# Substitutions in a nanobody modeled against a Thiogranum longum sulfurtransferase

Target, a sulfurtransferase from Thiogranum longum: MGQQLRNVPRDESGLLCDPHDWTPELARELAREDGIEELSEEHWRLIESLRNYYAKYHVPPSSTRICHDTHLTAEATHHLFPNCLEAWRIAGLPDPGEEAKAYLSAE

Starting nanobody, numbered sequentially along the chain: QVQLQESGGGTVQPGGSLKLSCSAAPETFKNLAEAGWFRQAPGQEREFVAGISLPLGRTYYADSVKGRFTISRDNAMNAVYLQMNSVKAEDTAVYYCAARSSFLRDWRPEDFDYWGQGTQVTVSS

The predicted pose of the binder on its target:
Amino acid sequence: MGQQLRNVPRDESGLLCDPHDWTPELARELAREDGIEELSEEHWRLIESLRNYYAKYHVPPSSTRICHDTHLTAEATHHLFPNCLEAWRIAGLPDPGEEAKAYLSAE
Amino acid sequence: QVQLQESGGGTVQPGGSLKLSCSAAPETFKNLAEAGWFRQAPGQEREFVAGISLPLGRTYYADSVKGRFTISRDNAMNAVYLQMNSVKAEDTAVYYCAARSSFLRDWRPEDFDYWGQGTQVTVSS
């Protein structure tokens, strides 16, 4: 387990309780839990876009919005993370509700 | 407490060049998402000069310095740099390195958690 993850509260689903605890190093540690050894430029663009959207709207963006904001195709975003809930978790964003978690994990 | 160290300040003639450096301990630097430079002239508020996303390398500039200043990073050296070219008298100020662990779109001083002590840049004939 990475050093920062030991000190940061997470809920039962593994999501950060407080997105203000998030750092780039924590994102790397969370990604390693999914077997992602290194975060590429495309990973960081997606992470940045999710965090920026959440900072403004406090909800997950649609796939169309993310593709627009990152200049990534839907196919490219699908290859970056195991599913959208894992992207949300690695971006250090909090519990979006049970409906949103079900939707994000199916993507 | 001071967690960022600036260097490179000094006196420079109008039209000249100067390079500022900002460094941090590796344990601090790896937690940073964004870093930048602010400056403060006497009687003025701190104003944004330039910023950079440390993982992405994307850069941001105040209009007053666009085309003259370049911000860069060297993650292996845990450092951020400001190359100041074509300097003007209005660039005279104390320059502060600042950093934060979040990606934000607003470059306001109150949104930064880490600050250096400042380094004086004086543009004079």
């Amino acid at each position: 387990m990475g050093q920062q993850l030991r000190n940061v509260p997470r809920d039962e689903s593994g999501l950060l309780c407080d997105p203000h605890d998030w750092t780039p190093e924590l994102a790397r540690e969370l990604a390693r839990e999914d077997g992602i050894e290194e975060l590429s430029e495309e990973h960081w663009r997606l992470i940045e876009s999710l965090r920026n959207y959440y900072a403004k709207y406090h909800v997950p963006p649609s796939s169309t919005r993310i593709c627009h904001d990152t200049h990534l195709t839907a196919e490219a975003t699908h290859h970056l993370f195991p599913n959208c809930l894992e992207a949300w978790r690695i971006a250090g964003l909090p519990d979006p509700g049970e409906e949103a978690k079900a939707y994000l994990s199916a993507e | 407490q001071v967690q960022l160290q600036e260097s490179g300040g000094g006196t420079v003639q109008p039209g000249g060049s100067l390079k500022l450096s900002c460094s941090a301990a590796p344990e601090t630097f790896k937690n940073l998402a964004e870093a930048g430079w602010f400056r403060q002239a006497p009687g003025q508020e701190r104003e944004f000069v330039a910023g950079i996303s440390l993982p992405l390398g994307r850069t941001y500039y105040a209009d007053s310095v666009k085309g003259r200043f370049t911000i860069s990073r060297d993650n292996a050296m845990n450092a951020v740099y400001l190359q100041m070219n074509s300097v003007k008298a209005e660039d005279t100020a104390v320059y502060y390195c600042a950093a934060r662990s979040s990606f934000l779109r607003d470059w306001r001083p109150e949104d930064f958690d880490y600050w250096g002590q400042g380094t004086q840049v004086t543009v004079s004939s």

All structures and binding outcomes here are computed predictions, not measurements.

Trial 1. Substituting S to H at position 101 and S to T at position 102, both in the nanobody's CDR3, was predicted to be advantageous and was carried forward. H101 lay against target T23, as serine had. T102 formed a hydrogen bond to target R51, which S102 had only grazed. Threonine's extra methyl may help orient its hydroxyl, although neither substitution was tested alone.

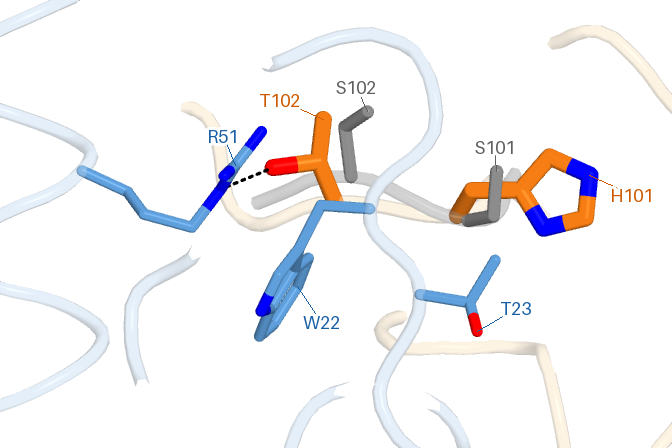
S101H and S102T near target W22, T23 and R51, with old side chains gray, new ones orange and target residues blue. The close-ups each come from a single predicted structure, whose polar contacts are dashed; a bond that most other predictions lack is treated as absent in the text.

Trial 2. P to R at position 55 in CDR2, with L to Y at position 104 in CDR3, gave a much poorer predicted binder. P55 had rested on target W44, while L104 had only brushed target N52. The variant could not be placed reliably on the target, leaving the responsible substitution unclear.

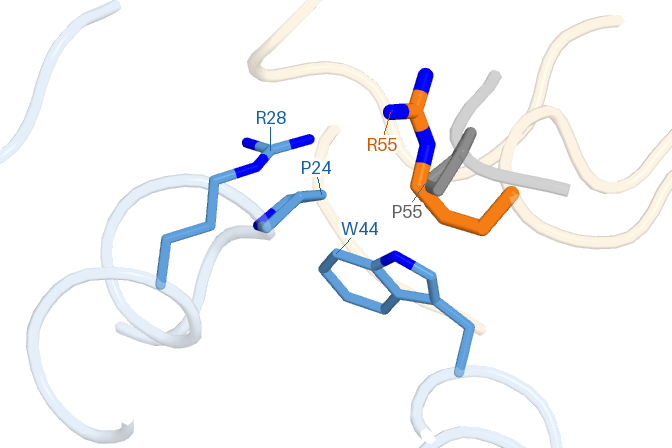
P55R beside target P24, R28 and W44.

Trial 3. P to K at position 55, made alone, was predicted to be severely damaging. Lysine kept the contact with target W44 and reached target P24, but brought a positive charge close to target R28. Nanobody N31 gained a hydrogen bond to the target backbone, while nanobody A33 lost its contact with P24. Charge repulsion and the loss of proline's compact, rigid ring were plausible causes.

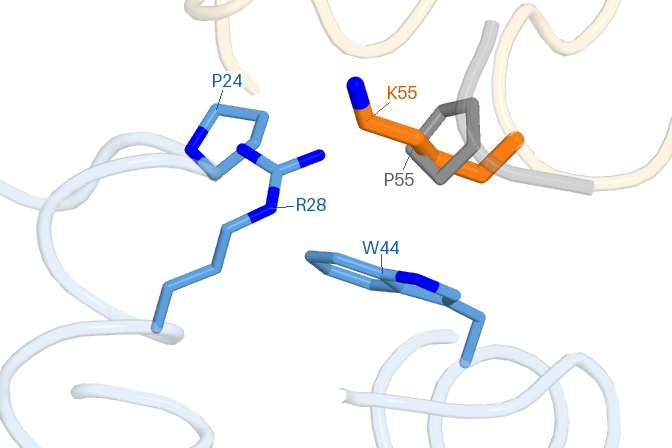
P55K with target P24, R28 and W44.

Trial 4. In CDR1, K to T at position 30 and L to W at position 32 produced a far poorer predicted binder. K30 had lain against target E25 and made a backbone hydrogen bond with target R28, whereas L32 had scarcely met target P24. No dependable complex was obtained, so any crowding by the large tryptophan remained conjecture.

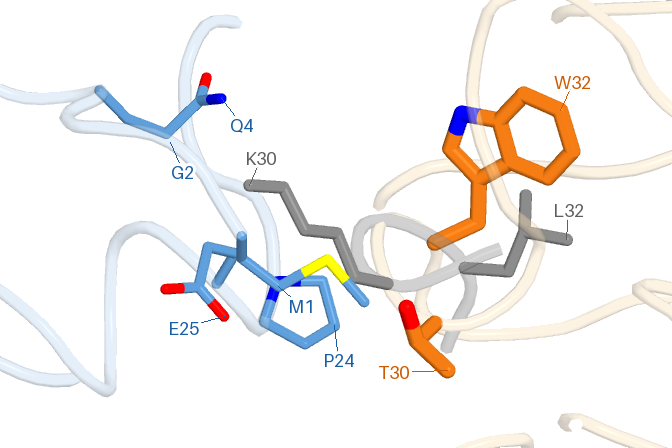
K30T and L32W near target Q4, P24 and E25.

Trial 5. Combining K to S at position 30 with H to D at position 101 was predicted to be highly damaging. The original side chains had packed against target E25 and T23, respectively, and the variant's placement was too uncertain to assign new contacts. Losing a positive charge while adding a negative one may have been unfavorable near the acidic E25.

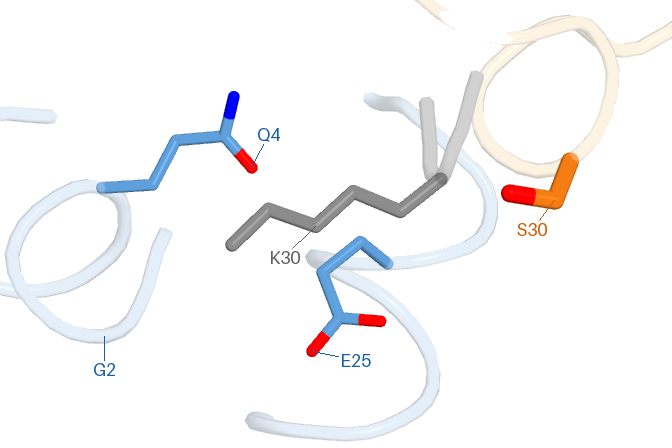
K30S beside target G2, Q4 and E25.

Trial 6. N to D at position 31 in CDR1, with D to N at position 106 in CDR3, yielded a poorer predicted binder. D31 kept asparagine's packing and hydrogen bond with target T23, and exchanged a hydrogen bond to target Q4 for a salt bridge with target R6. Position 106 had no consistent target contact in either form. These contacts did not explain the decline.

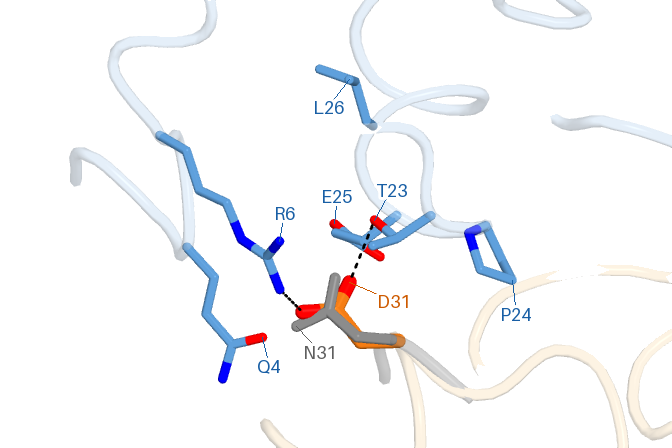
N31D among target Q4, R6, T23 and E25.

Trial 7. R to P at position 105 in CDR3 was predicted to be advantageous, and the variant became the best design so far. Both side chains packed against target N52. Proline may have helped by stiffening the loop, or by removing a positive charge that had sat near target K56 in the starting complex.

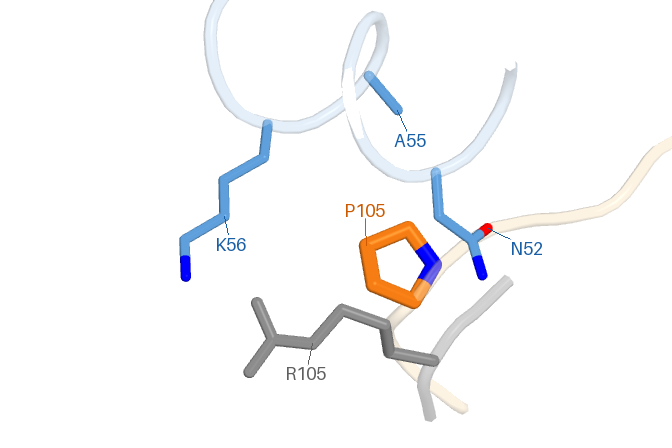
R105P next to target N52, A55 and K56.

Trial 8. With L to N at position 56 in CDR2 and F to H at position 103 in CDR3, the nanobody was a much poorer predicted binder. L56 had packed against target E41, W44, R45 and E48, and F103 against target W22, W44 and E48. The model found no convincing arrangement for the variant. Making both side chains polar probably weakened the hydrophobic cover over W44.

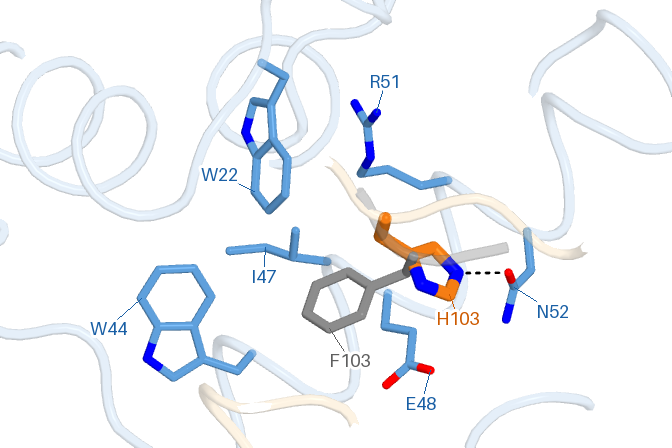
F103H near target W22, W44, E48 and R51.

Trial 9. F to H at position 103, paired with P to Q at position 105, was predicted to be strongly damaging. H103 stayed against target W22 and E48 and gained hydrogen bonds with target R51 and N52, but lost W44. Q105 hydrogen-bonded to N52 and touched target A55. Contacts shifted elsewhere too: nanobody S53 and T102 gained hydrogen bonds, while K30, N31 and L56 each lost some packing. The added polar contacts apparently could not replace the phenyl ring on W44, the proline, or both.

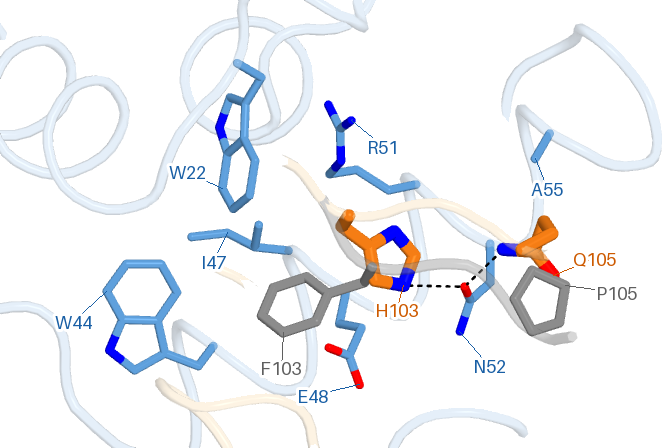
F103H and P105Q with target W22, W44, R51, N52 and A55.

Trial 10. K to S at position 30, with L to M at position 32, gave a better predicted binder and both were retained. S30 gave up the packing on target E25 but preserved the backbone hydrogen bond with target R28. M32, like leucine, only skimmed target P24. Nanobody N31 traded its hydrogen bond to target Q4 for one to the backbone of E25, suggesting that CDR1 had settled differently. In hindsight, this pointed to D101 as the likelier problem in trial 5.

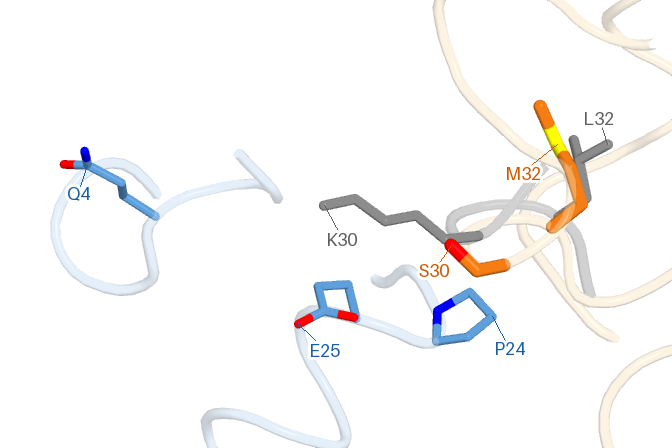
K30S and L32M near target Q4, P24 and E25.

Trial 11. The pair P to Y at position 55 and H to T at position 101 was predicted to be damaging. Y55 kept the contact with target W44, extended onto target P24 and R28, and hydrogen-bonded to R28. T101 still met target T23, but nanobody N31 no longer packed against it. Looser packing around T23, or the loss of proline's rigidity, may have outweighed tyrosine's broader reach.

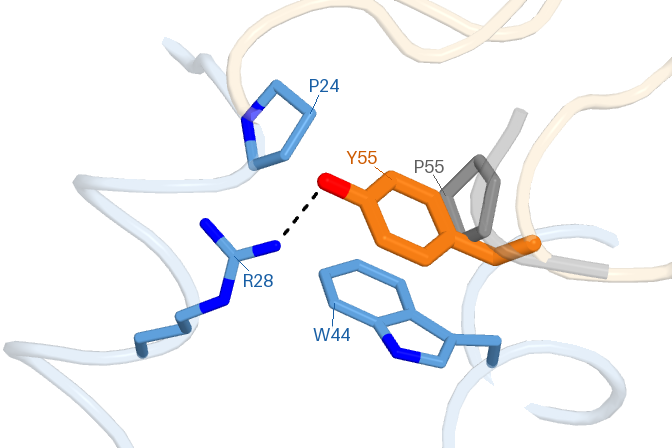
P55Y beside target P24, R28 and W44.

Trial 12. Restoring two starting residues, M to L at position 32 and H to S at position 101, made a far poorer predicted binder. Position 32 remained in marginal contact with target P24. S101 only grazed target T23, where histidine had packed, and nanobody N31 lost its grip on both T23 and the backbone of target E25. H101, M32 or both may therefore have helped hold N31 in place.

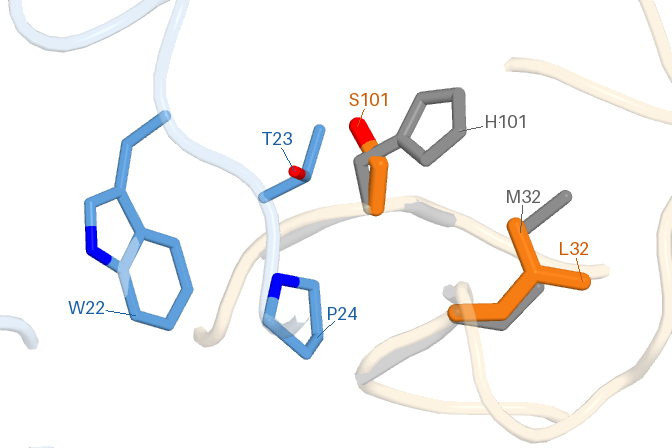
H101S and M32L near target W22, T23 and P24.

Trial 13. On its own, N to R at position 31 was predicted to be very damaging. Asparagine had packed against target T23 and hydrogen-bonded to it and to the backbone of target E25. Arginine made only glancing contacts with target M1, T23, P24 and E25. Its long side chain seemed unable to reproduce the close bonds of a short amide, despite a charge complementary to E25.

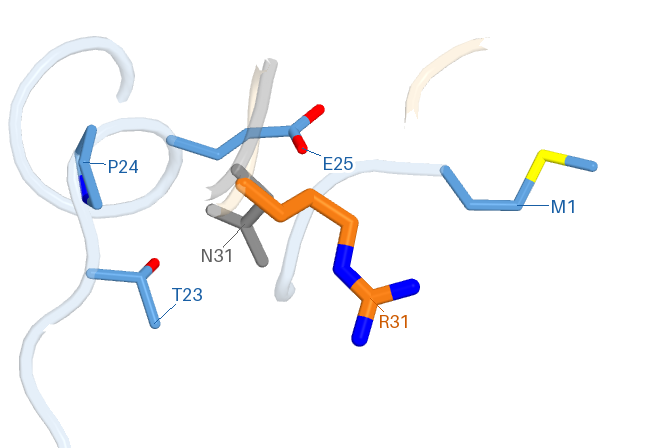
R31 in place of N31, with target M1, T23, P24 and E25.

Trial 14. T to F at position 102 and F to L at position 103 resulted in a much poorer predicted binder. No trustworthy placement emerged. The substitutions removed both the hydroxyl available to target R51 and the aromatic ring against target W22 and W44, and either loss could have mattered.

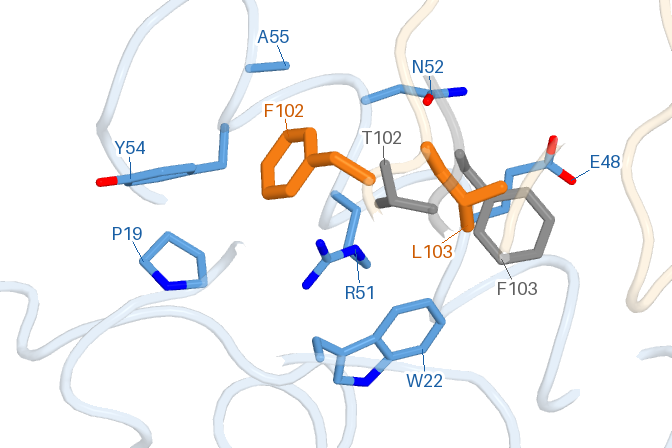
T102F and F103L near target W22, E48, R51 and N52.

Trial 15. Substituting L to F at position 56 and T to L at position 102 was predicted to be severely damaging. The modeled complex was too uncertain to interpret. Phenylalanine may have fitted poorly where leucine lay along the target helix from E41 to E48, and leucine at 102 had no side-chain group able to hydrogen-bond to target R51.

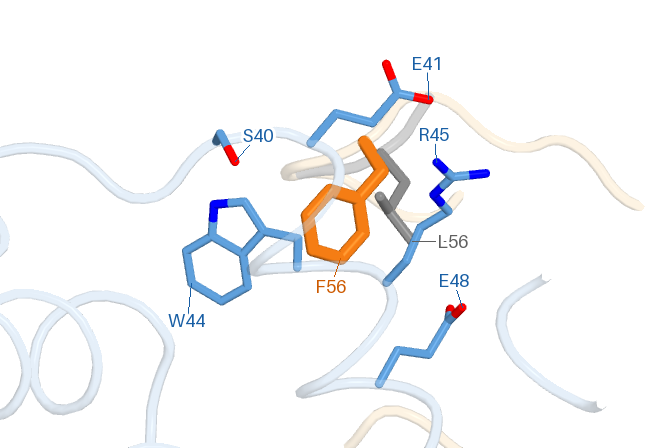
L56F laid onto the earlier design's pose, beside target E41, W44, R45 and E48.

Trial 16. R to K at position 58 in CDR2, with P to V at position 105, gave a poorer predicted binder. R58 had formed a salt bridge with target E48, but lysine held no lasting contact despite its equal charge. V105 touched only target N52, whereas proline in the best design so far also reached target A55. Arginine's longer, forked side chain and proline's ring may each have fitted better.

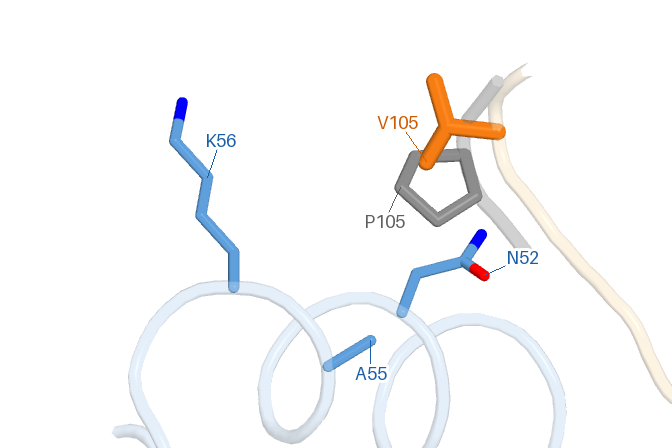
P105V next to target N52, A55 and K56.

The best design overall was that of trial 10, a far better predicted binder than the starting nanobody, with a confidently modeled interface. It carried K to S at position 30, L to M at 32, S to H at 101, S to T at 102 and R to P at 105.

Final sequence: QVQLQESGGGTVQPGGSLKLSCSAAPETFSNMAEAGWFRQAPGQEREFVAGISLPLGRTYYADSVKGRFTISRDNAMNAVYLQMNSVKAEDTAVYYCAARHTFLPDWRPEDFDYWGQGTQVTVSS

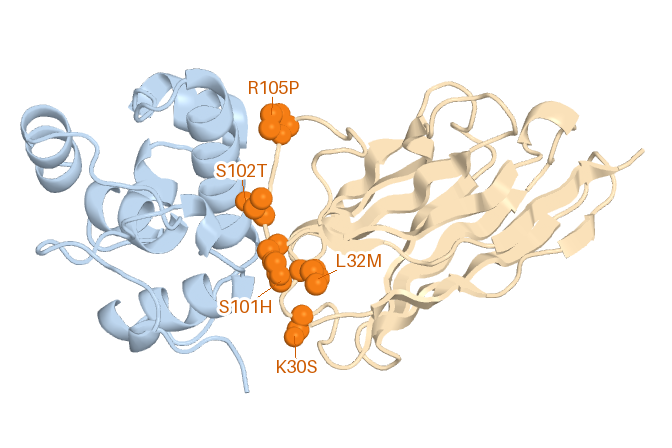
The final complex, with the target pale blue, the nanobody pale orange and side chains that differ from the start as orange spheres.

For this target, the predictions favored a hydrophobic center, with nanobody P55, L56 and F103 covering target W44 and the aromatic F103 also meeting target W22. Around it they favored precisely placed polar groups: a short amide at 31 for target T23 and the E25 backbone, histidine at 101 against T23, a small hydroxyl side chain at 102 for target R51, and arginine at 58 for target E48. Proline suited position 105, beside target N52 and A55, and serine at 30 with methionine at 32 suited CDR1.

The clearest things to avoid were lysine at 55, near target R28, and arginine at 31. Evidence from paired substitutions, which was less direct, also argued against polar residues at 56 and 103, aspartate at 101 and large nonpolar residues at 102. Extra hydrogen bonds or salt bridges did not ensure a better predicted binder, especially when packing on target W44 or T23 was lost.